# Side-chain swaps in a minibinder against a bacterial peroxiredoxin

Target peroxiredoxin: MKAIGKSSWQGSWKTGNGTISTDTPAVQGLAYSYETRFVEESGASPEELLAAAHASCFNQALANNFDMVGLQAEDISTSVAVDFGISDAGLPTIYGSHITVEARVPGIDAATFADRAQRAADGCTISRIMNCEITLEAKLLGPADGADAETVSA

Starting 85-residue binder: GEKERQAFIDYLADLFFYIMGQIYKNALHETGGDRKKAKKVFLREARKFMRRQLNGVAKTPERKEIQRKAMEIALKEMLEAIANQ

The predicted pose of the binder on its target:
């Protein structure tokens, strides 16, 4: 089975524009370009799409890790920061993918939560193909109304 | 030569301008589209990015100087673009 992404481009790197799609109707013609349109919709970037893919992949891996210990999350909220810069050699480079997650999981203890979150960070499919630093900051939310939370790190 | 060095600086400036454009896009999102607040956030975040490039990425004094010059060009162009919107 293959998941298919598509992209078009017209014009030069600095003045051209393109689109990002999936073959299915899930993503339809997101605009992208070198120039950021400060007054208008600037569209997506490849780095943003990678970050979103990593965050969603992590969520499913984490949910499955809770299932494996007989628990279910009420909420999982994940943010991924893709750290993009320019290498010493002058090449556009992704230096890291930094996962921050908060989850509310009735019945879980802090040790089990930390172990399952780390397994999800190591084992999700996007994590396993990235050739960069991957970090995890995981916070176990207490019962509703913001009871005590515990932060865990990889 | 100096001509090749300047061409490399100009190439890097275009890449840094692209990155600074993403920093400004993030600043606009964080501030709900308030351009005055977004410019302040942009300047803070762009300067943090520039310090990390110089202190954590560029490996030699020559490479630090090349990156510094390229980022200064990109920042000037970004500030002009922000002012003209």

The site comprised the target's Asp83–Tyr95 stretch of strands and loops, loop residues including Trp13, Lys14, Tyr34 and Phe38, and the helical Glu47 and Glu48. The binder's first helix supplied much of the starting interface, supported by its second and third.

All structures and outcomes were computed, and nothing was measured in a laboratory. Each variant was compared with its parent, the best design up to that point. Swaps always refer to the binder.

## 1. Positions 8 and 67

Applied to the starting design, p.Phe8Glu + p.Gln67Phe favored predicted binding, and the variant became the parent. Glu8, in the first helix, gave up packing against target Gly90. In the third helix, Phe67 rested against target Asp88, replacing a hydrogen bond to the target's Ser87 backbone. The new packing may have outweighed both losses, but neither swap was tested alone.

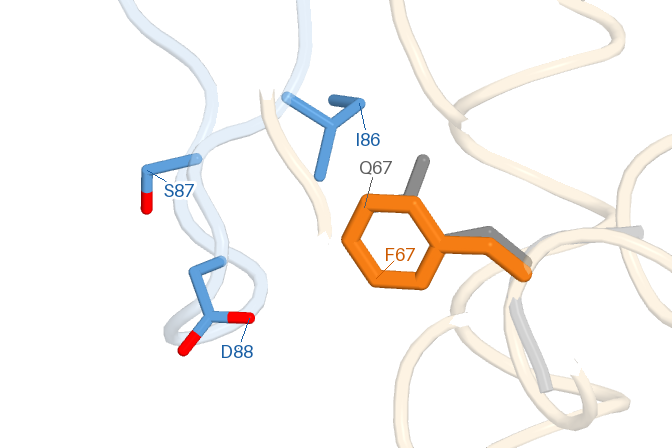
The p.Gln67Phe swap beside target Ile86, Ser87 and Asp88, with the old side chain gray, the new one orange and target residues blue. Throughout, dashed lines are the polar contacts of just the one model drawn; the text follows the consensus of the predictions, so the two can differ.

## 2. Positions 14, 24 and 63

The combination p.Asp14Leu + p.Tyr24Trp + p.Arg63Thr greatly impaired modelled binding. Uncharged Leu14 could not keep the first helix's salt bridge to target Lys14. The shorter Thr63, in the third helix, hardly reached target Asp88 and lost the hydrogen bond to its backbone. Trp24 still lay against target Phe38, so the lost polar bonds were the likelier cause.

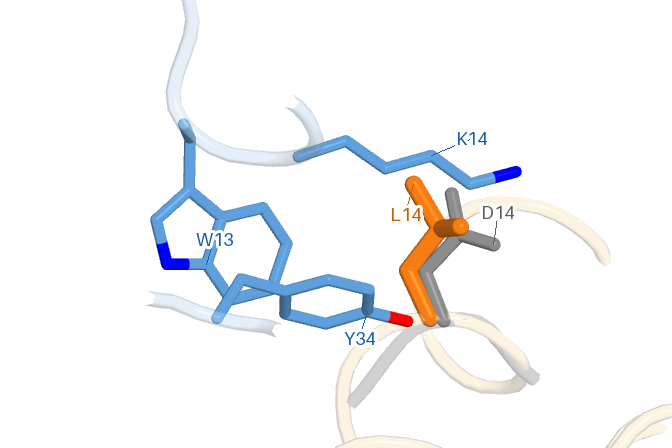
The p.Asp14Leu swap with target Trp13, Lys14 and Tyr34.

## 3. Positions 19, 24 and 63

With p.Ile19Val + p.Tyr24Leu + p.Arg63Leu in place, predicted binding was much weaker than the parent's. Val19, in the first helix, retained target Phe84 but fell short of Gly85 and Ile86. Leu24 met target Arg37 and Phe38. Leu63 touched target Asp88 without hydrogen bonding, and binder Lys59 and Phe67 lost that residue, suggesting a loosened hold on its loop.

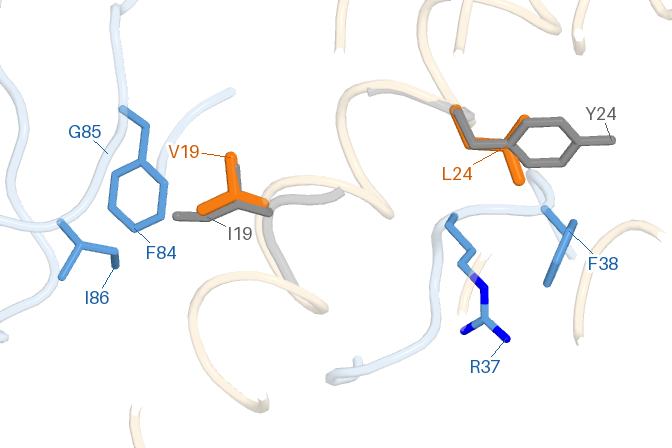
The p.Ile19Val and p.Tyr24Leu swaps with target Arg37, Phe38 and Phe84–Ile86.

## 4. Positions 21 and 24

Applied to the parent, p.Gly21Trp + p.Tyr24Trp strongly disfavored predicted binding. Where glycine had only grazed target Arg37, Trp21 bonded to its backbone and packed against it and target Phe38. However, Trp24 lost Phe38, and binder Phe17 left target Tyr34. Two bulky rings on the first helix may have crowded this loop.

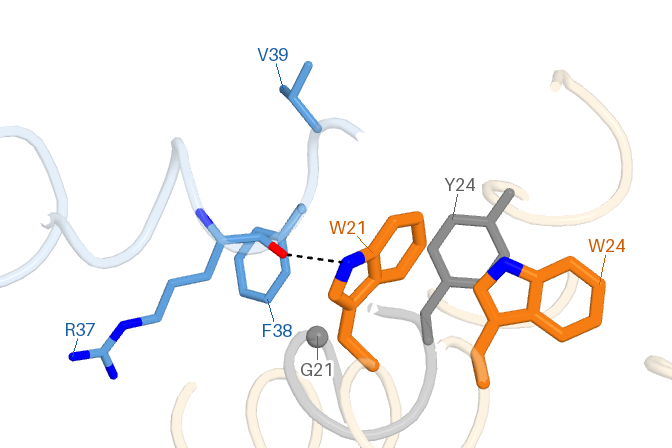
The p.Gly21Trp and p.Tyr24Trp swaps with target Arg37, Phe38 and Val39.

## 5. Positions 18 and 67

The pair p.Tyr18Leu + p.Phe67Leu impaired computed binding. Tyr18, in the first helix, had touched target Tyr34 and Phe84 and hydrogen bonded to Glu47; leucine, lacking the ring and hydroxyl, kept only Tyr34. Leu67 lost target Asp88. Either loss could have contributed.

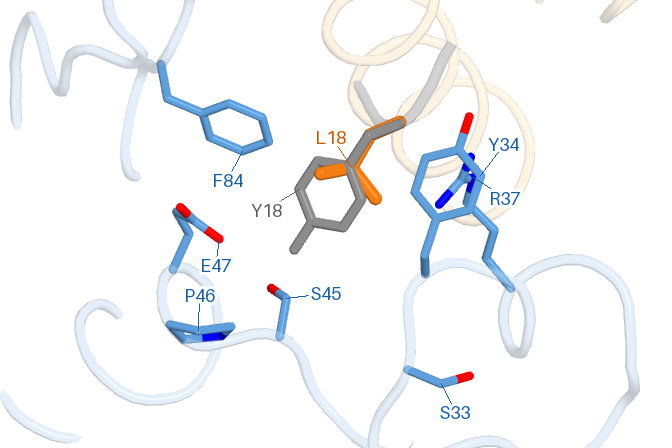
The p.Tyr18Leu swap with target Tyr34, Glu47, Phe84 and their neighbors.

## 6. Positions 19, 67 and 82

With p.Ile19Val + p.Phe67Ile + p.Ile82Val, expected binding was weaker than the parent's. Val19 again lost target Gly85 and Ile86, Ile67 lost target Asp88, and Val82 gave up a marginal touch on target Phe38. The smaller side chains probably left the interface underpacked.

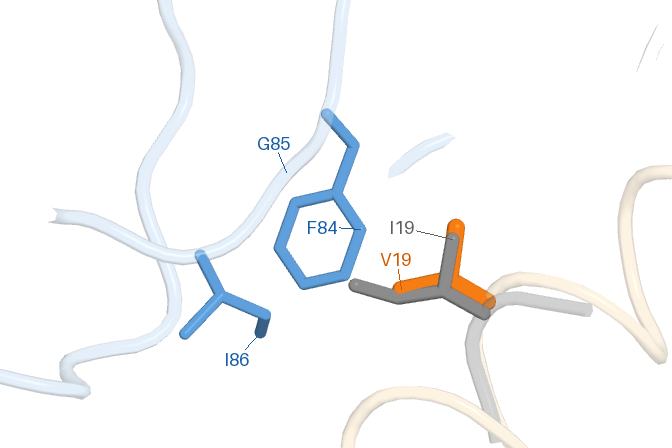
The p.Ile19Val swap with target Phe84, Gly85 and Ile86.

## 7. Positions 15, 19 and 67

In the parent background, p.Leu15Ala + p.Ile19Phe + p.Phe67Met strongly disfavored modelled binding. Leu15, in the first helix, had nestled against target Trp13, Ile86 and Pro92, a hydrophobic patch that alanine scarcely reached. Phe19 extended to target Pro92, but binder Tyr18 lost target Phe84. Met67 kept target Asp88. The larger residue 19 apparently could not compensate for the smaller residue 15.

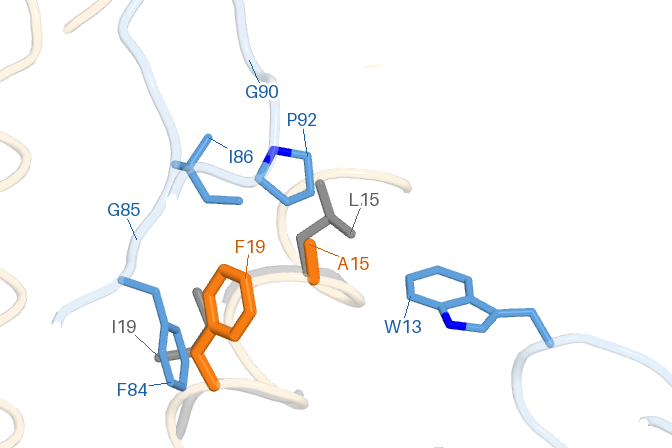
The p.Ile19Phe and p.Leu15Ala swaps with target Trp13, Phe84–Ile86, Gly90 and Pro92.

## 8. Positions 52 and 82

The pair p.Arg52Asn + p.Ile82Met left predicted binding about the same, and the parent was retained. Asn52 removed the second helix's salt bridge to target Asp83, while Met82, like isoleucine, only brushed target Phe38. That bridge therefore seemed to contribute little.

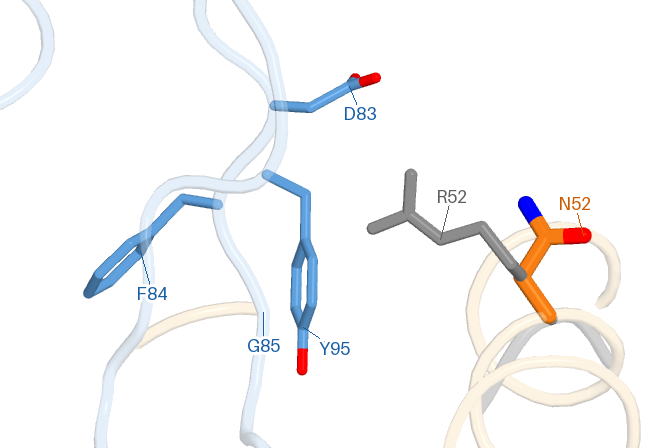
The p.Arg52Asn swap with target Asp83, Phe84, Gly85 and Tyr95.

## 9. Positions 11 and 28

With p.Tyr11Arg + p.Leu28Phe, predicted binding was stronger than the parent's, and both first-helix swaps were carried forward. Arg11, a long hydrogen-bond donor, bonded to the target's Gly90 backbone, which tyrosine had only skimmed. Phe28 packed against target Glu40, where leucine had grazed Arg37. Either gain may have offset binder Tyr24's departure from target Phe38.

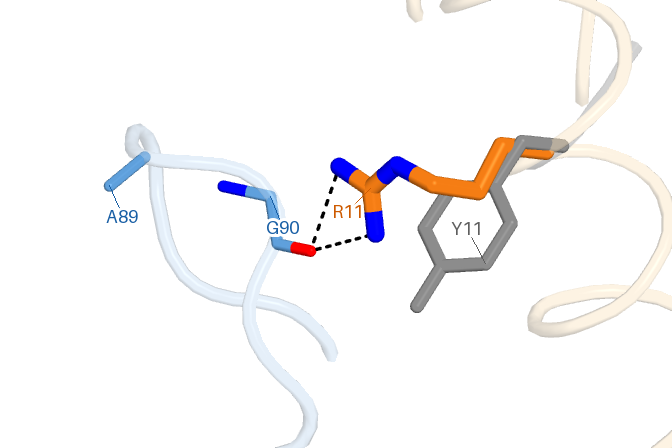
The p.Tyr11Arg swap with target Ala89 and Gly90.

## 10. Positions 20, 35 and 81

Applied to the new parent, p.Met20Phe + p.Arg35His + p.Ala81Lys favored computed binding, and all three were kept. Ala81, in the third helix, had touched target Arg37; the longer, positive Lys81 formed a salt bridge with target Glu35, bonded to the Thr36 backbone and lay against Phe38. Binder Tyr24 regained target Phe38, though Phe28 left target Glu40. Positions 20 and 35 made little or no contact before or after, making Lys81 the plausible but unproven contributor.

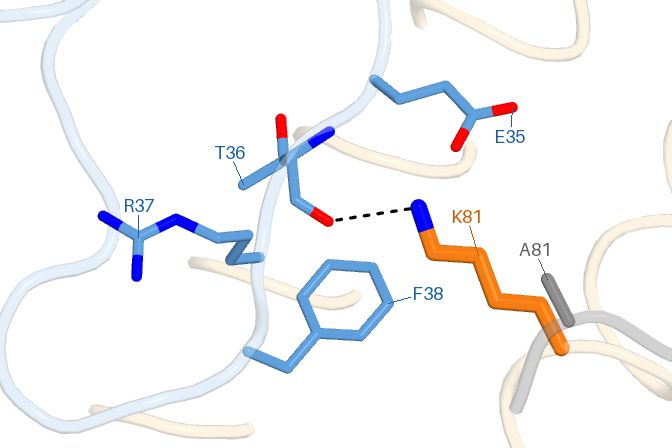
The p.Ala81Lys swap with target Glu35, Thr36, Arg37 and Phe38.

## 11. Positions 12, 28 and 57

The combination p.Leu12Ile + p.Phe28Leu + p.Val57Leu severely impaired predicted binding. Ile12 preserved contact with target Gly90. Phe28 had by then settled on target Phe38 and Val39, and leucine held neither. Leu57, in the second helix, kept target Tyr95 but lost Ser87. Binder Gln22 and Lys25 also left target Thr36, suggesting a poorer fit along that loop.

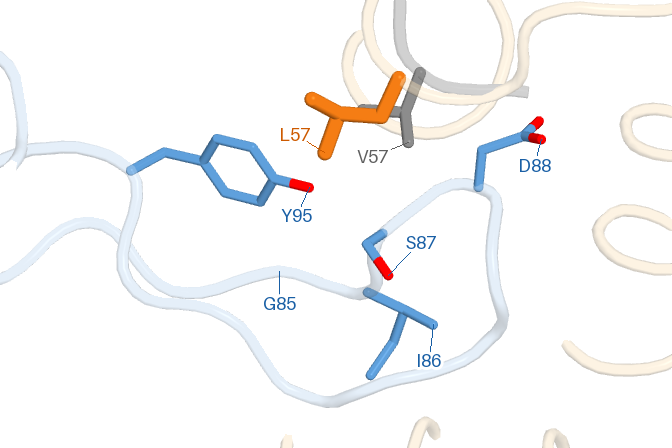
The p.Val57Leu swap with target Gly85–Asp88 and Tyr95.

## 12. Positions 14, 24 and 81

With p.Asp14Phe + p.Tyr24Val + p.Lys81Val, modelled binding was far weaker than the parent's. Phe14 lost the salt bridge to target Lys14 and the backbone bond to target Tyr34. Val81 made no lasting contact, while Val24 still touched target Phe38. Removing charges that complemented the target probably accounted for much of the decline.

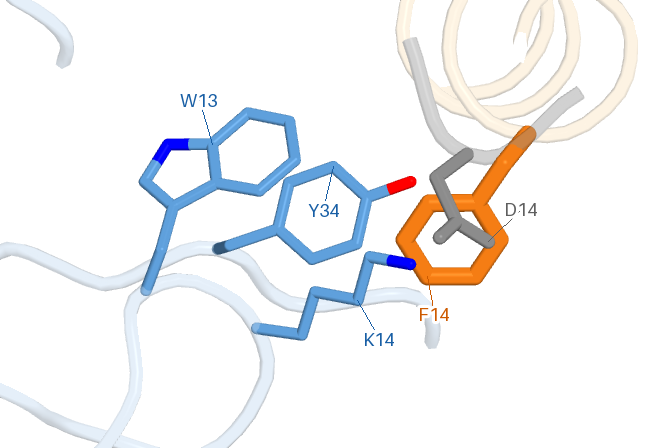
The p.Asp14Phe swap with target Trp13, Lys14 and Tyr34.

## 13. Positions 24 and 49

Applied to the parent, p.Tyr24Gln + p.Phe49Ser disfavored predicted binding. Gln24 lost target Phe38, and Ser49, in the second helix, lost target Gly85. Binder His29 also released target Glu40 and Ser42. The polar replacements apparently could not cover these surfaces as the rings had.

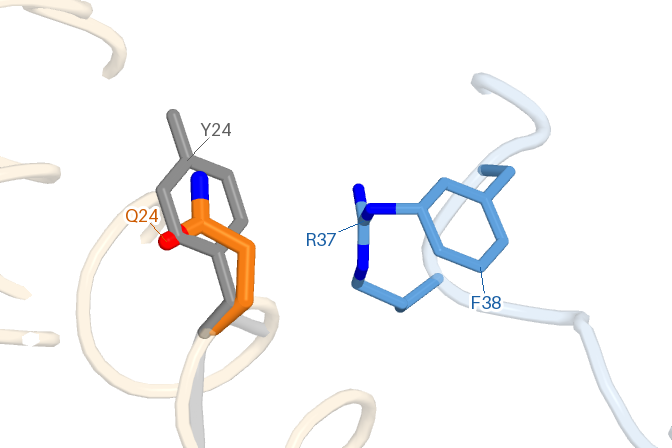
The p.Tyr24Gln swap with target Arg37 and Phe38.

## 14. Positions 18, 25 and 78

The combination p.Tyr18Leu + p.Lys25Arg + p.Met78Leu impaired expected binding. Leu18 again lost target Glu47 and Phe84, while Leu78 kept target Phe38. Arg25, in the first helix, preserved the salt bridge to target Glu48 but lost Thr36, Ser42 and the Gly43 backbone bond. Its broader tip may have fitted less well, although Leu18 offered an equally good explanation.

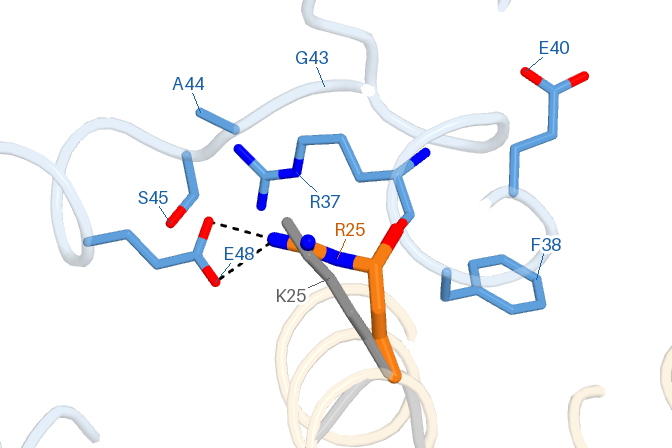
The p.Lys25Arg swap with target Phe38, Gly43, Glu48 and their neighbors.

## 15. Positions 14 and 67

With p.Asp14Met + p.Phe67Trp, predicted binding was much weaker than the parent's. Met14 kept its packing and backbone bond but lost the salt bridge to target Lys14. Trp67 spread across target Ile86, Ser87 and Asp88, and binder Arg63 traded packing on Asp88 for a salt bridge. Every hydrophobic replacement of Asp14 had accompanied a large decline, suggesting that its charge mattered.

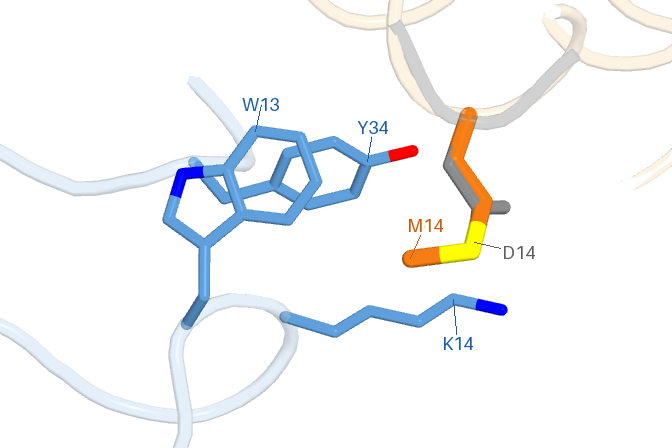
The p.Asp14Met swap with target Trp13, Lys14 and Tyr34.

## 16. Positions 12 and 59

In the parent background, p.Leu12Phe + p.Lys59Ile strongly disfavored computed binding. Phe12 added target Ile86 to its Gly90 contact, and Ile59, in a binder loop, kept lysine's contacts with target Asp88. Binder Arg11, Val57 and Arg63 lost interactions with target Gly90, Ser87 and Asp88, respectively. Added bulk or the lost positive charge may have mattered, but the contacts did not clearly explain so large a decline.

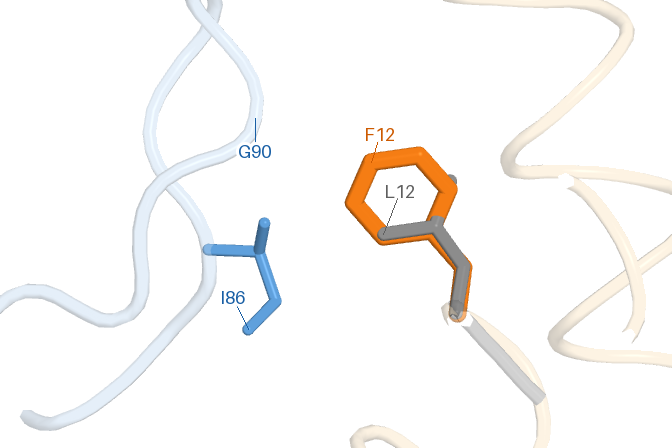
The p.Leu12Phe swap with target Ile86 and Gly90.

## 17. Positions 19, 58 and 85

The combination p.Ile19Val + p.Ala58His + p.Gln85Lys greatly impaired predicted binding. His58, in a binder loop, gained a hydrogen bond to target Asp88, and the terminal Lys85 stayed on target Phe38. Val19 once more lost target Gly85 and Ile86, a likely contributor, though the severity varied among the Val19 variants.

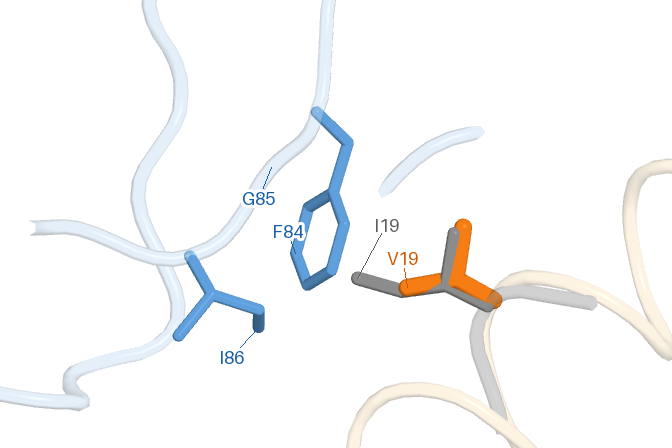
The p.Ile19Val swap with target Phe84, Gly85 and Ile86.

## Best design

Variant 10 was the best overall, with a confidently modelled interface and predicted binding far better than the starting design's. It carried p.Phe8Glu + p.Tyr11Arg + p.Met20Phe + p.Leu28Phe + p.Arg35His + p.Gln67Phe + p.Ala81Lys.

Final sequence: GEKERQAEIDRLADLFFYIFGQIYKNAFHETGGDHKKAKKVFLREARKFMRRQLNGVAKTPERKEIFRKAMEIALKEMLEKIANQ

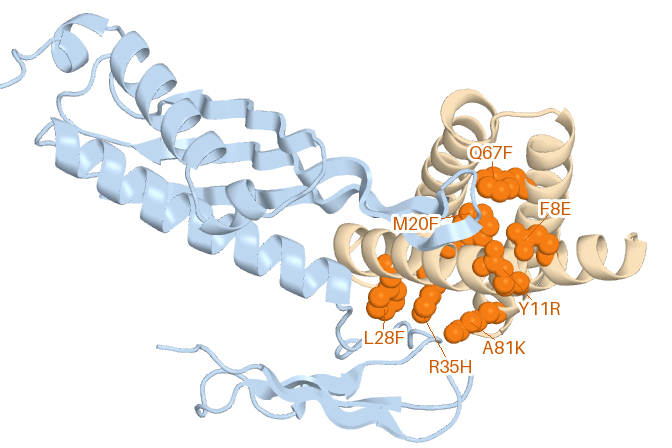
The final complex, with the target pale blue, the binder pale orange and side chains differing from the start as orange spheres.

## What this target wants from a binder

Because swaps were always combined, preferences at single positions remained inferences. The predictions favored a first-helix core with hydrophobic Leu15 against target Trp13, Ile86 and Pro92, Ile19 along target Phe84–Ile86, and Tyr18 offering both a ring and a hydroxyl near target Tyr34 and Glu47. Aromatic binder residues appeared to suit the flanks: Tyr24 and Phe28 at target Phe38, Phe49 at target Gly85, and Phe67 at target Asp88.

The favored charge pairs were binder Asp14 with target Lys14, binder Lys25 with target Glu48, and binder Lys81 with target Glu35. Binder Arg11 and Arg63 supplied long donors to the target backbone at Gly90 and Asp88, whereas the Arg52 salt bridge seemed dispensable.

The predictions argued against hydrophobic replacements for binder Asp14, Lys59, Arg63 or Lys81, smaller side chains at binder positions 15, 18 or 19, and added bulk such as Phe12 or tryptophan at 21, 24 or 67, even where it made new contacts.